The target is the omega subunit of DNA-directed RNA polymerase from Verrucomicrobiota: MNSKLLEAALQRVANPELLVNIVSRRVRQLIQGHRPLVQPEPRMDYADIALQEIAEGKLSYELAPVEDEQETPAKVL

The starting binder is a nanobody: QVQLVESGGGLVQAGGSLRLSCAASGYTSSIDLMGWFRQAPGKEREGVAAMVSSSGYTLYADSVKGRFTISRDKGKNTVYLQMDSLKPEDTATYYCAAFRLTPYEIEPLQWGQGTQVTVSS

In silico complex, binder last:
Amino acid sequence: MNSKLLEAALQRVANPELLVNIVSRRVRQLIQGHRPLVQPEPRMDYADIALQEIAEGKLSYELAPVEDEQETPAKVL
Amino acid sequence: QVQLVESGGGLVQAGGSLRLSCAASGYTSSIDLMGWFRQAPGKEREGVAAMVSSSGYTLYADSVKGRFTISRDKGKNTVYLQMDSLKPEDTATYYCAAFRLTPYEIEPLQWGQGTQVTVSS
Repeated sequence: MNSKLLEAALQRVANPELLVNIVSRRVRQLIQGHRPLVQPEPRMDYADIALQEIAEGKLSYELAPVEDEQETPAKVL
Repeated sequence: QVQLVESGGGLVQAGGSLRLSCAASGYTSSIDLMGWFRQAPGKEREGVAAMVSSSGYTLYADSVKGRFTISRDKGKNTVYLQMDSLKPEDTATYYCAAFRLTPYEIEPLQWGQGTQVTVSS
């Protein structure tokens, strides 16, 4: 078990239940052939890759739940 | 197989303290992470505190930092949650949970049955 990656990911996602869900979702993507967002080391499993991606902040926007958002006509940025 | 037994819940006045215990047995060498979670009626379950088994690294939800402390005994199979400065909003059923890191996921191994903590004003 790669406890250093687990610790590093937990420093970014201090909610273990949320981390479980993020890793599960990301591992499914990697298995489906999505490109890793970090350089995998030869001994890294899919979960290790996902944990490193989380630790490096590569997946932070995918942590948020799906949200409904309204556009207003007056909002121009 | 892992078994978890929680204890230590109860009724306490605001500002008071409680200490929860979670004793793990069975294949405890498979546990990579142990944590405390809570669920109040009508709310989603949320993480409170957790500890990485190999290193003892700890983490806390922002809402409990400075008030709650997770610790463990020398055998590393019992974790504790010291809850100080308790508030009515800490009222919930508290669950201990254990997890294993596999090549494909962080696998939930077991959840405890829960212990009630009620903080009265």

The site is mostly helical. The nanobody's CDR2 loop meets the target's N-terminal stretch, from Ser3 to Pro16. CDR3 covers a hydrophobic surface that includes target Val20, Val23 and Val27, and reaches across to Asp45, Tyr46 and Ala47. The framework sits beside target Pro16 and Glu17. Residues are numbered sequentially along each chain, not by an antibody scheme.

All structures and binding effects here are predictions and may be mistaken. Each mutant is built on, and compared with, the best design so far, the incumbent.

## Tyr104Gln

Tyr104Gln, in CDR3, is predicted to destabilize the complex, so the starting design stays. The tyrosine lies against target Val27, Ile31 and Tyr46, while the glutamine mutant cannot be placed reliably on the target. A flexible, polar amide is probably a poor substitute for a broad ring on this greasy patch.

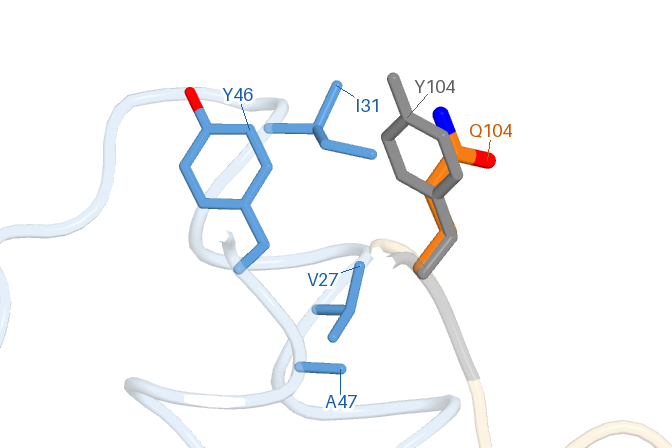
Tyr104Gln, with the old side chain in gray, the new one in orange, and target Val27, Ile31, Tyr46 and Ala47 in blue. Each close-up shows one of several predicted models, with close polar atoms joined by dashes; the discussion ignores those that don't recur across predictions.

## Ser54Leu

In CDR2, Ser54Leu is predicted to stabilize the complex, and this mutant becomes the incumbent. Serine's hydrogen bond to target Ser3 gives way to leucine resting against the same residue, and binder Leu101 picks up a contact with target Asn2. A hydrogen bond that competes with water is often worth little, so the larger side chain may gain more by covering surface.

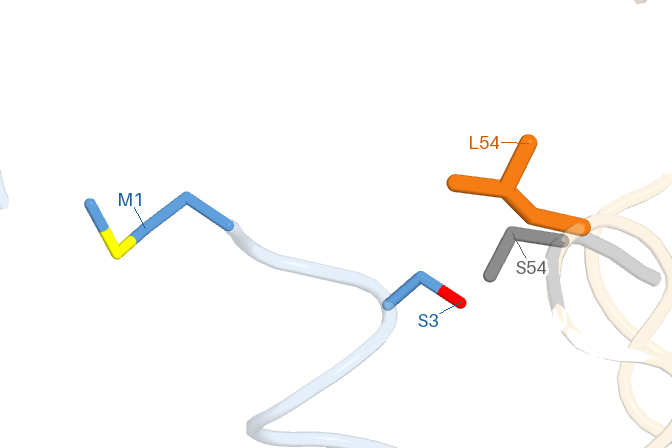
Ser54Leu beside target Met1 and Ser3.

## Glu105Leu

The CDR3 mutation Glu105Leu is predicted to destabilize the complex severely and is dropped. The glutamate only grazes target Val23 and Ala47, yet the mutant has no dependable bound arrangement. Direct contacts don't explain this, though an effect on the loop's shape is possible.

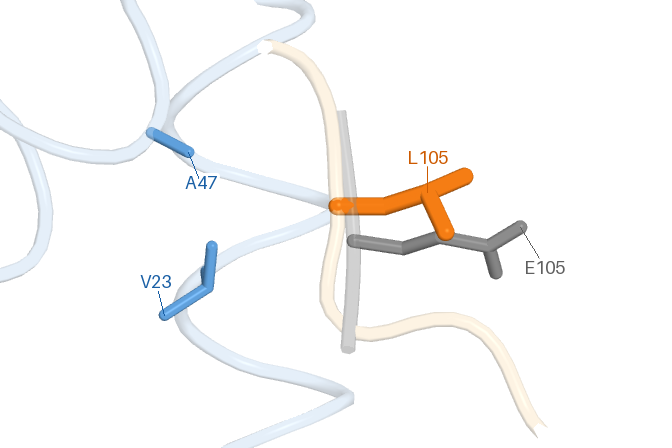
Glu105Leu near target Val23 and Ala47.

## Ser55Ala and Leu59Ile

Together, the CDR2 mutations Ser55Ala and Leu59Ile are predicted to destabilize the complex greatly, and the pair is discarded. In the incumbent, Ser55 hydrogen-bonds to target Glu7, while Leu59 touches target Leu10, Ala14 and Pro16. The mutant's position is uncertain. Alanine lacks the hydroxyl for that bond, and isoleucine branches closer to the backbone than leucine, so either change could be responsible.

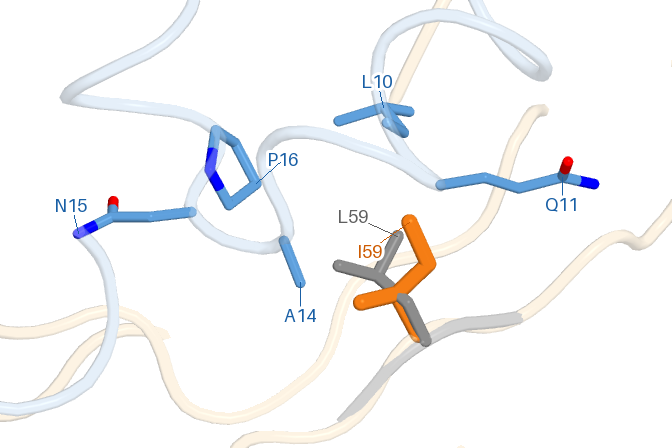
Leu59Ile laid onto the earlier design's pose, near target Leu10, Ala14 and Pro16.

## Leu101Phe and Ile106Thr

Combining Leu101Phe and Ile106Thr in CDR3 is predicted to destabilize the complex sharply, so neither is kept. Binder Leu101 fits against target Asn2 and Leu51, and binder Ile106 against target Leu19, Val20 and Val23. No convincing fit emerges for the mutant. The ring may be too bulky, or threonine's hydroxyl may be unwelcome among hydrocarbon side chains.

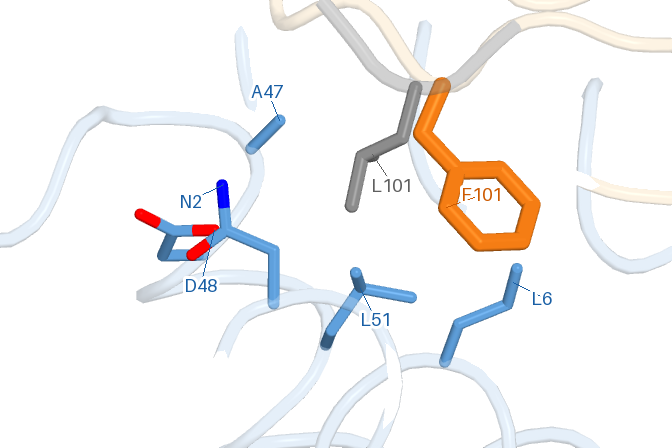
Leu101Phe laid onto the earlier design's pose, near target Asn2, Leu6 and Leu51.

## Phe99Tyr and Pro108Arg

The CDR3 pair Phe99Tyr and Pro108Arg is predicted to stabilize the complex, and both join Leu54 in the incumbent. Phe99 touches only target Val20. Tyrosine keeps that contact, extends to target Pro16 and Glu17, and hydrogen-bonds to the glutamate. Pro108 has no lasting contact, whereas arginine lies against the same Glu17 and forms a salt bridge with it.

Elsewhere in the binder, framework Arg45 loses its own bridge to Glu17, and Leu33 gains contact with target Leu10. Giving the carboxylate both a hydroxyl and a positive partner plausibly explains the gain, but neither mutation can be credited alone.

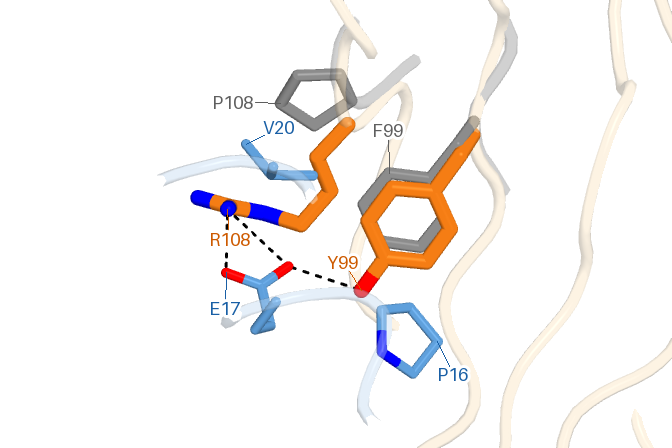
Phe99Tyr and Pro108Arg with target Pro16, Glu17 and Val20.

## Tyr99Phe and Pro103Arg

Tyr99Phe with Pro103Arg, both in CDR3, is predicted to destabilize the complex strongly, leaving the incumbent in place. Position 99 falls back to touching only target Val20. Binder Arg108 lets go of target Glu17, and binder Arg45 resumes that salt bridge.

Pro103 rests on target Asp45, with backbone hydrogen bonds to target Tyr46 and Ala47. Arginine keeps the Asp45 contact and the Ala47 bond, but loses the Tyr46 bond and gains no salt bridge. Losses in either region could contribute.

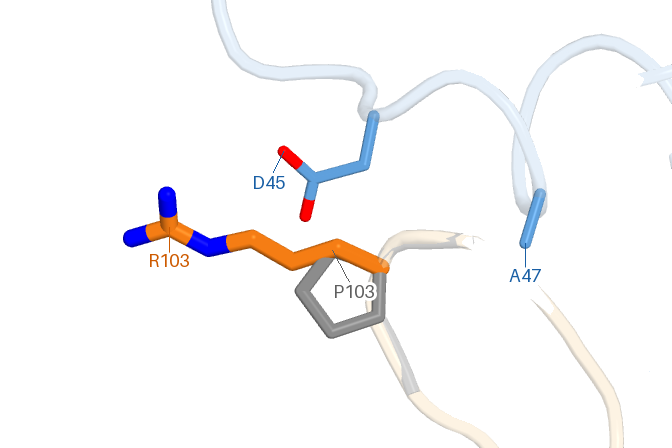
Pro103Arg beside target Asp45 and Ala47.

## Tyr99Lys and Pro103Leu

At the same positions, Tyr99Lys and Pro103Leu are predicted to destabilize the complex heavily and are set aside. The mutant's contacts cannot be read with confidence. Lysine could in principle pair with target Glu17, but it lacks the ring that covers target Pro16 and Val20. Leucine, meanwhile, removes proline's backbone restraint beside target Asp45.

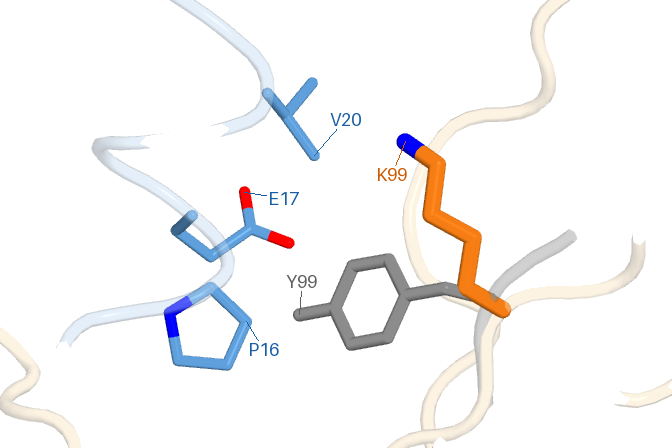
Tyr99Lys laid onto the earlier design's pose, with target Pro16, Glu17 and Val20.

## Asp32Lys and Tyr99Ile

Asp32Lys in CDR1 and Tyr99Ile in CDR3 are predicted to destabilize the complex by a wide margin, so the incumbent holds. The mutant has no well-defined placement. Lysine reverses the charge of a residue that touches target Met1, and isoleucine cannot supply tyrosine's hydrogen bond to target Glu17. Either might be costly.

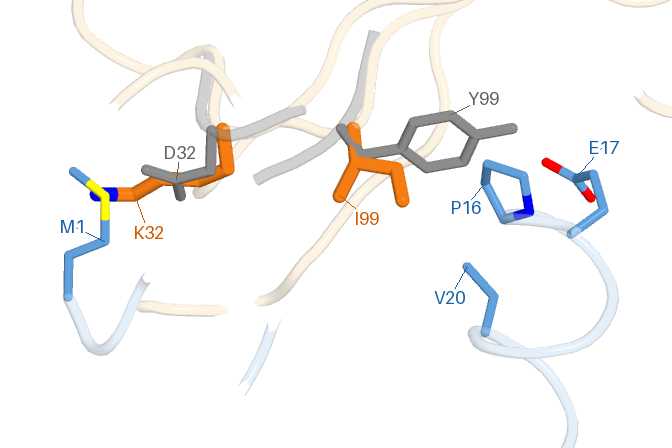
Asp32Lys and Tyr99Ile laid onto the earlier design's pose, with target Met1, Pro16, Glu17 and Val20.

## Ser55Pro and Tyr57Asn

Back in CDR2, Ser55Pro and Tyr57Asn are predicted to destabilize the complex severely, and neither carries forward. Where this mutant sits is unclear. Proline removes the hydroxyl available to target Glu7 and may bend the loop, while asparagine offers less surface than the tyrosine lying along target Glu7 and Gln11.

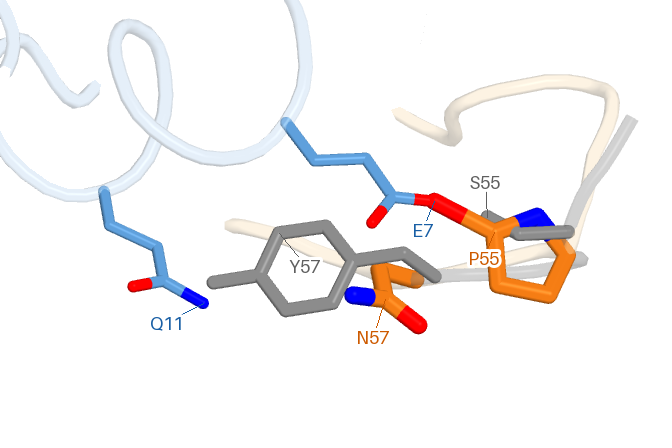
Ser55Pro and Tyr57Asn beside target Glu7 and Gln11.

## Tyr57Ile and Tyr104Gly

Tyr57Ile in CDR2 plus Tyr104Gly in CDR3 is predicted to destabilize the complex greatly and is rejected. One lost ring lies along target Glu7 and Gln11, the other on target Val27, Ile31 and Tyr46, and the mutant yields no trustworthy bound structure. Uncovering the hydrophobic patch would fit the Tyr104Gln result, though position 57 may contribute too.

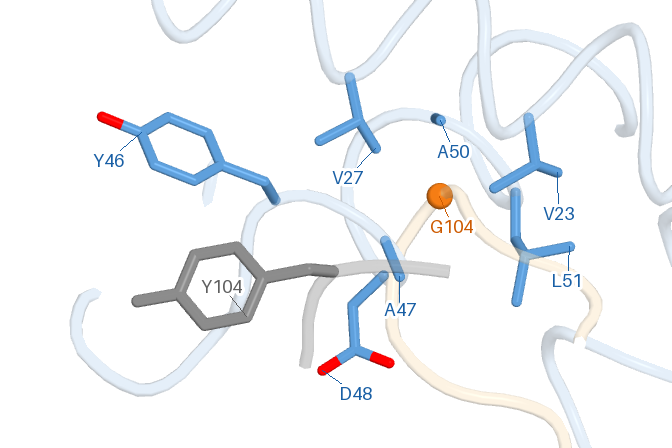
Tyr104Gly laid onto the earlier design's pose, near target Val23, Val27 and Tyr46.

## Leu59Glu and Tyr99Val

Pairing Leu59Glu in CDR2 with Tyr99Val in CDR3 is predicted to destabilize the complex sharply, so both are dropped. With no reliable model of the mutant's contacts, only the old ones offer clues. Glutamate would put a charge beside the target's nonpolar Leu10 and Ala14. Valine is probably too short to span target Pro16, Glu17 and Val20, and it has no hydroxyl.

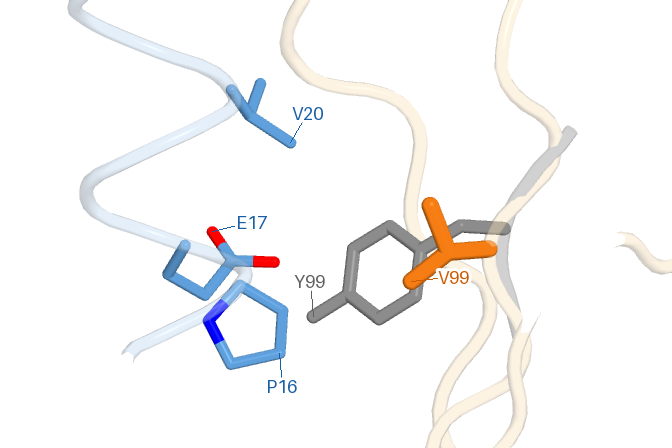
Tyr99Val laid onto the earlier design's pose, with target Pro16, Glu17 and Val20.

## Pro103Leu

On its own, Pro103Leu is predicted to destabilize the complex strongly and is not kept. This CDR3 change is enough to leave the binder's placement uncertain even with Tyr99 intact. Proline's ring restricts the backbone, so it likely holds the loop against target Asp45 in a shape suited to the backbone hydrogen bonds with target Tyr46 and Ala47. Leucine is also nonpolar but imposes no such restraint.

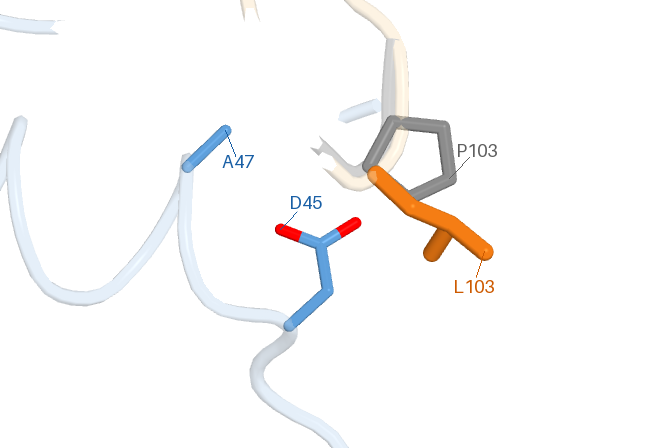
Pro103Leu beside target Asp45 and Ala47.

## Asp32Ile and Pro103Ile

Asp32Ile in CDR1 and Pro103Ile in CDR3 are predicted to destabilize the complex heavily, and the incumbent is unchanged. No clear binding mode emerges. Losing proline's restraint could be enough, as Pro103Leu suggests, but the effect of replacing the aspartate next to target Met1 cannot be separated out.

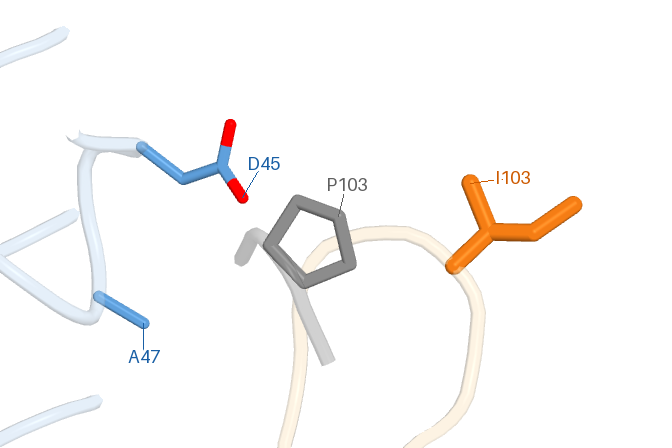
Pro103Ile laid onto the earlier design's pose, with target Asp45 and Ala47.

## Leu59Ile and Ile106Leu

Leu59Ile in CDR2 and Ile106Leu in CDR3 are predicted to stabilize the complex, giving a new incumbent. Position 59 keeps target Leu10 but leaves Ala14, and position 106 keeps target Leu19 and Val20 but leaves Val23. These contacts don't explain the gain. Both swaps preserve size and hydrophobicity, so altered branching may simply fit more comfortably.

Leu59Ile is tolerated here, which points toward Ser55Ala as the problem in their earlier pairing, although the surrounding sequence differs.

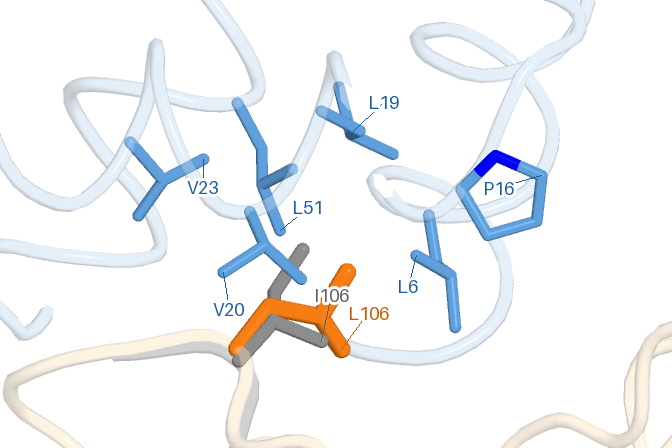
Ile106Leu among target Leu6, Pro16, Leu19, Val20, Val23 and Leu51.

## Tyr57Arg

Tyr57Arg, in CDR2, is predicted to leave the complex's stability about unchanged, so the incumbent stays. Tyrosine touches target Glu7 and Gln11 and, in this design, hydrogen-bonds to Gln11. Arginine retains only the Glu7 contact, without a salt bridge. Target Leu6 also trades binder Val52 for binder Leu106. The ring and its hydrogen bond appear dispensable, at least when a long side chain replaces them.

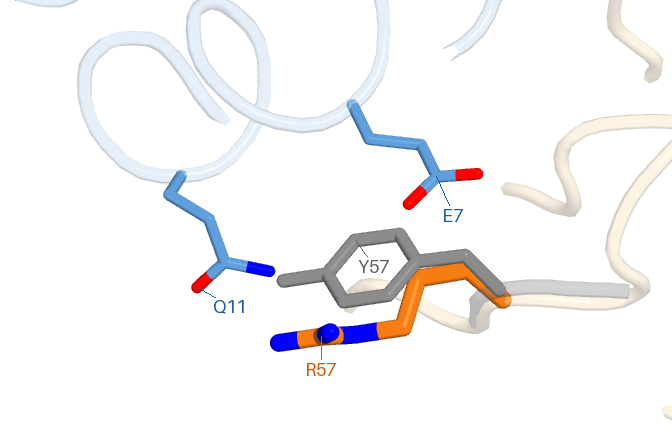
Tyr57Arg beside target Glu7 and Gln11.

## What this target wants

The best design carries Ser54Leu, Leu59Ile, Phe99Tyr, Ile106Leu and Pro108Arg: QVQLVESGGGLVQAGGSLRLSCAASGYTSSIDLMGWFRQAPGKEREGVAAMVSLSGYTIYADSVKGRFTISRDKGKNTVYLQMDSLKPEDTATYYCAAYRLTPYELERLQWGQGTQVTVSS

Its complex is predicted to be far more stable than the starting one, and the interface is modelled with confidence.

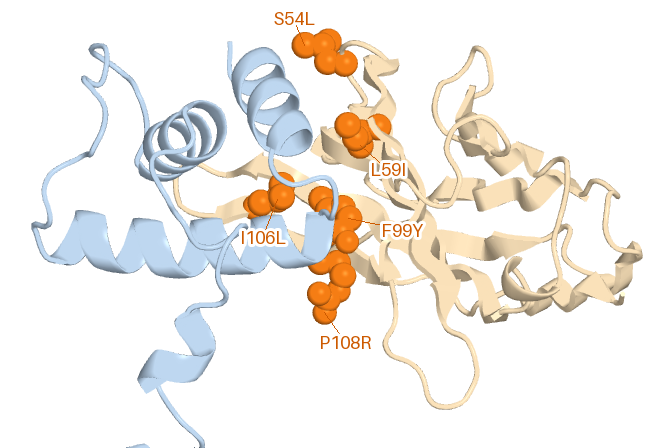
The final complex, with the target in pale blue, the binder in pale orange and side chains that differ from the start as orange spheres.

The predictions favor an interface built largely on CDR3. They prefer proline at binder position 103, where the backbone pairs with target Tyr46 and Ala47, and tyrosine at 104, over target Val27, Ile31 and Tyr46. Around target Glu17, they favor binder Tyr99 and Arg108 together, supplying a ring, a hydrogen bond and a positive charge.

Elsewhere, the preferred side chains are mostly aliphatic: leucine at 54 against target Ser3, isoleucine at 59 on target Leu10, leucine at 101 on target Leu51, and leucine at 106 on target Leu19 and Val20. Binder Ser55 looks worth keeping for its hydrogen bond to target Glu7, while position 57 accepts tyrosine or arginine.

The clearest changes to avoid are Pro103Leu, Tyr104Gln and Glu105Leu, the last despite hardly any contact with the target. On the weaker evidence of paired mutations, the predictions also disfavor nonaromatic residues at 99, a bulky ring at 101, and polar or charged groups at 59 and 106.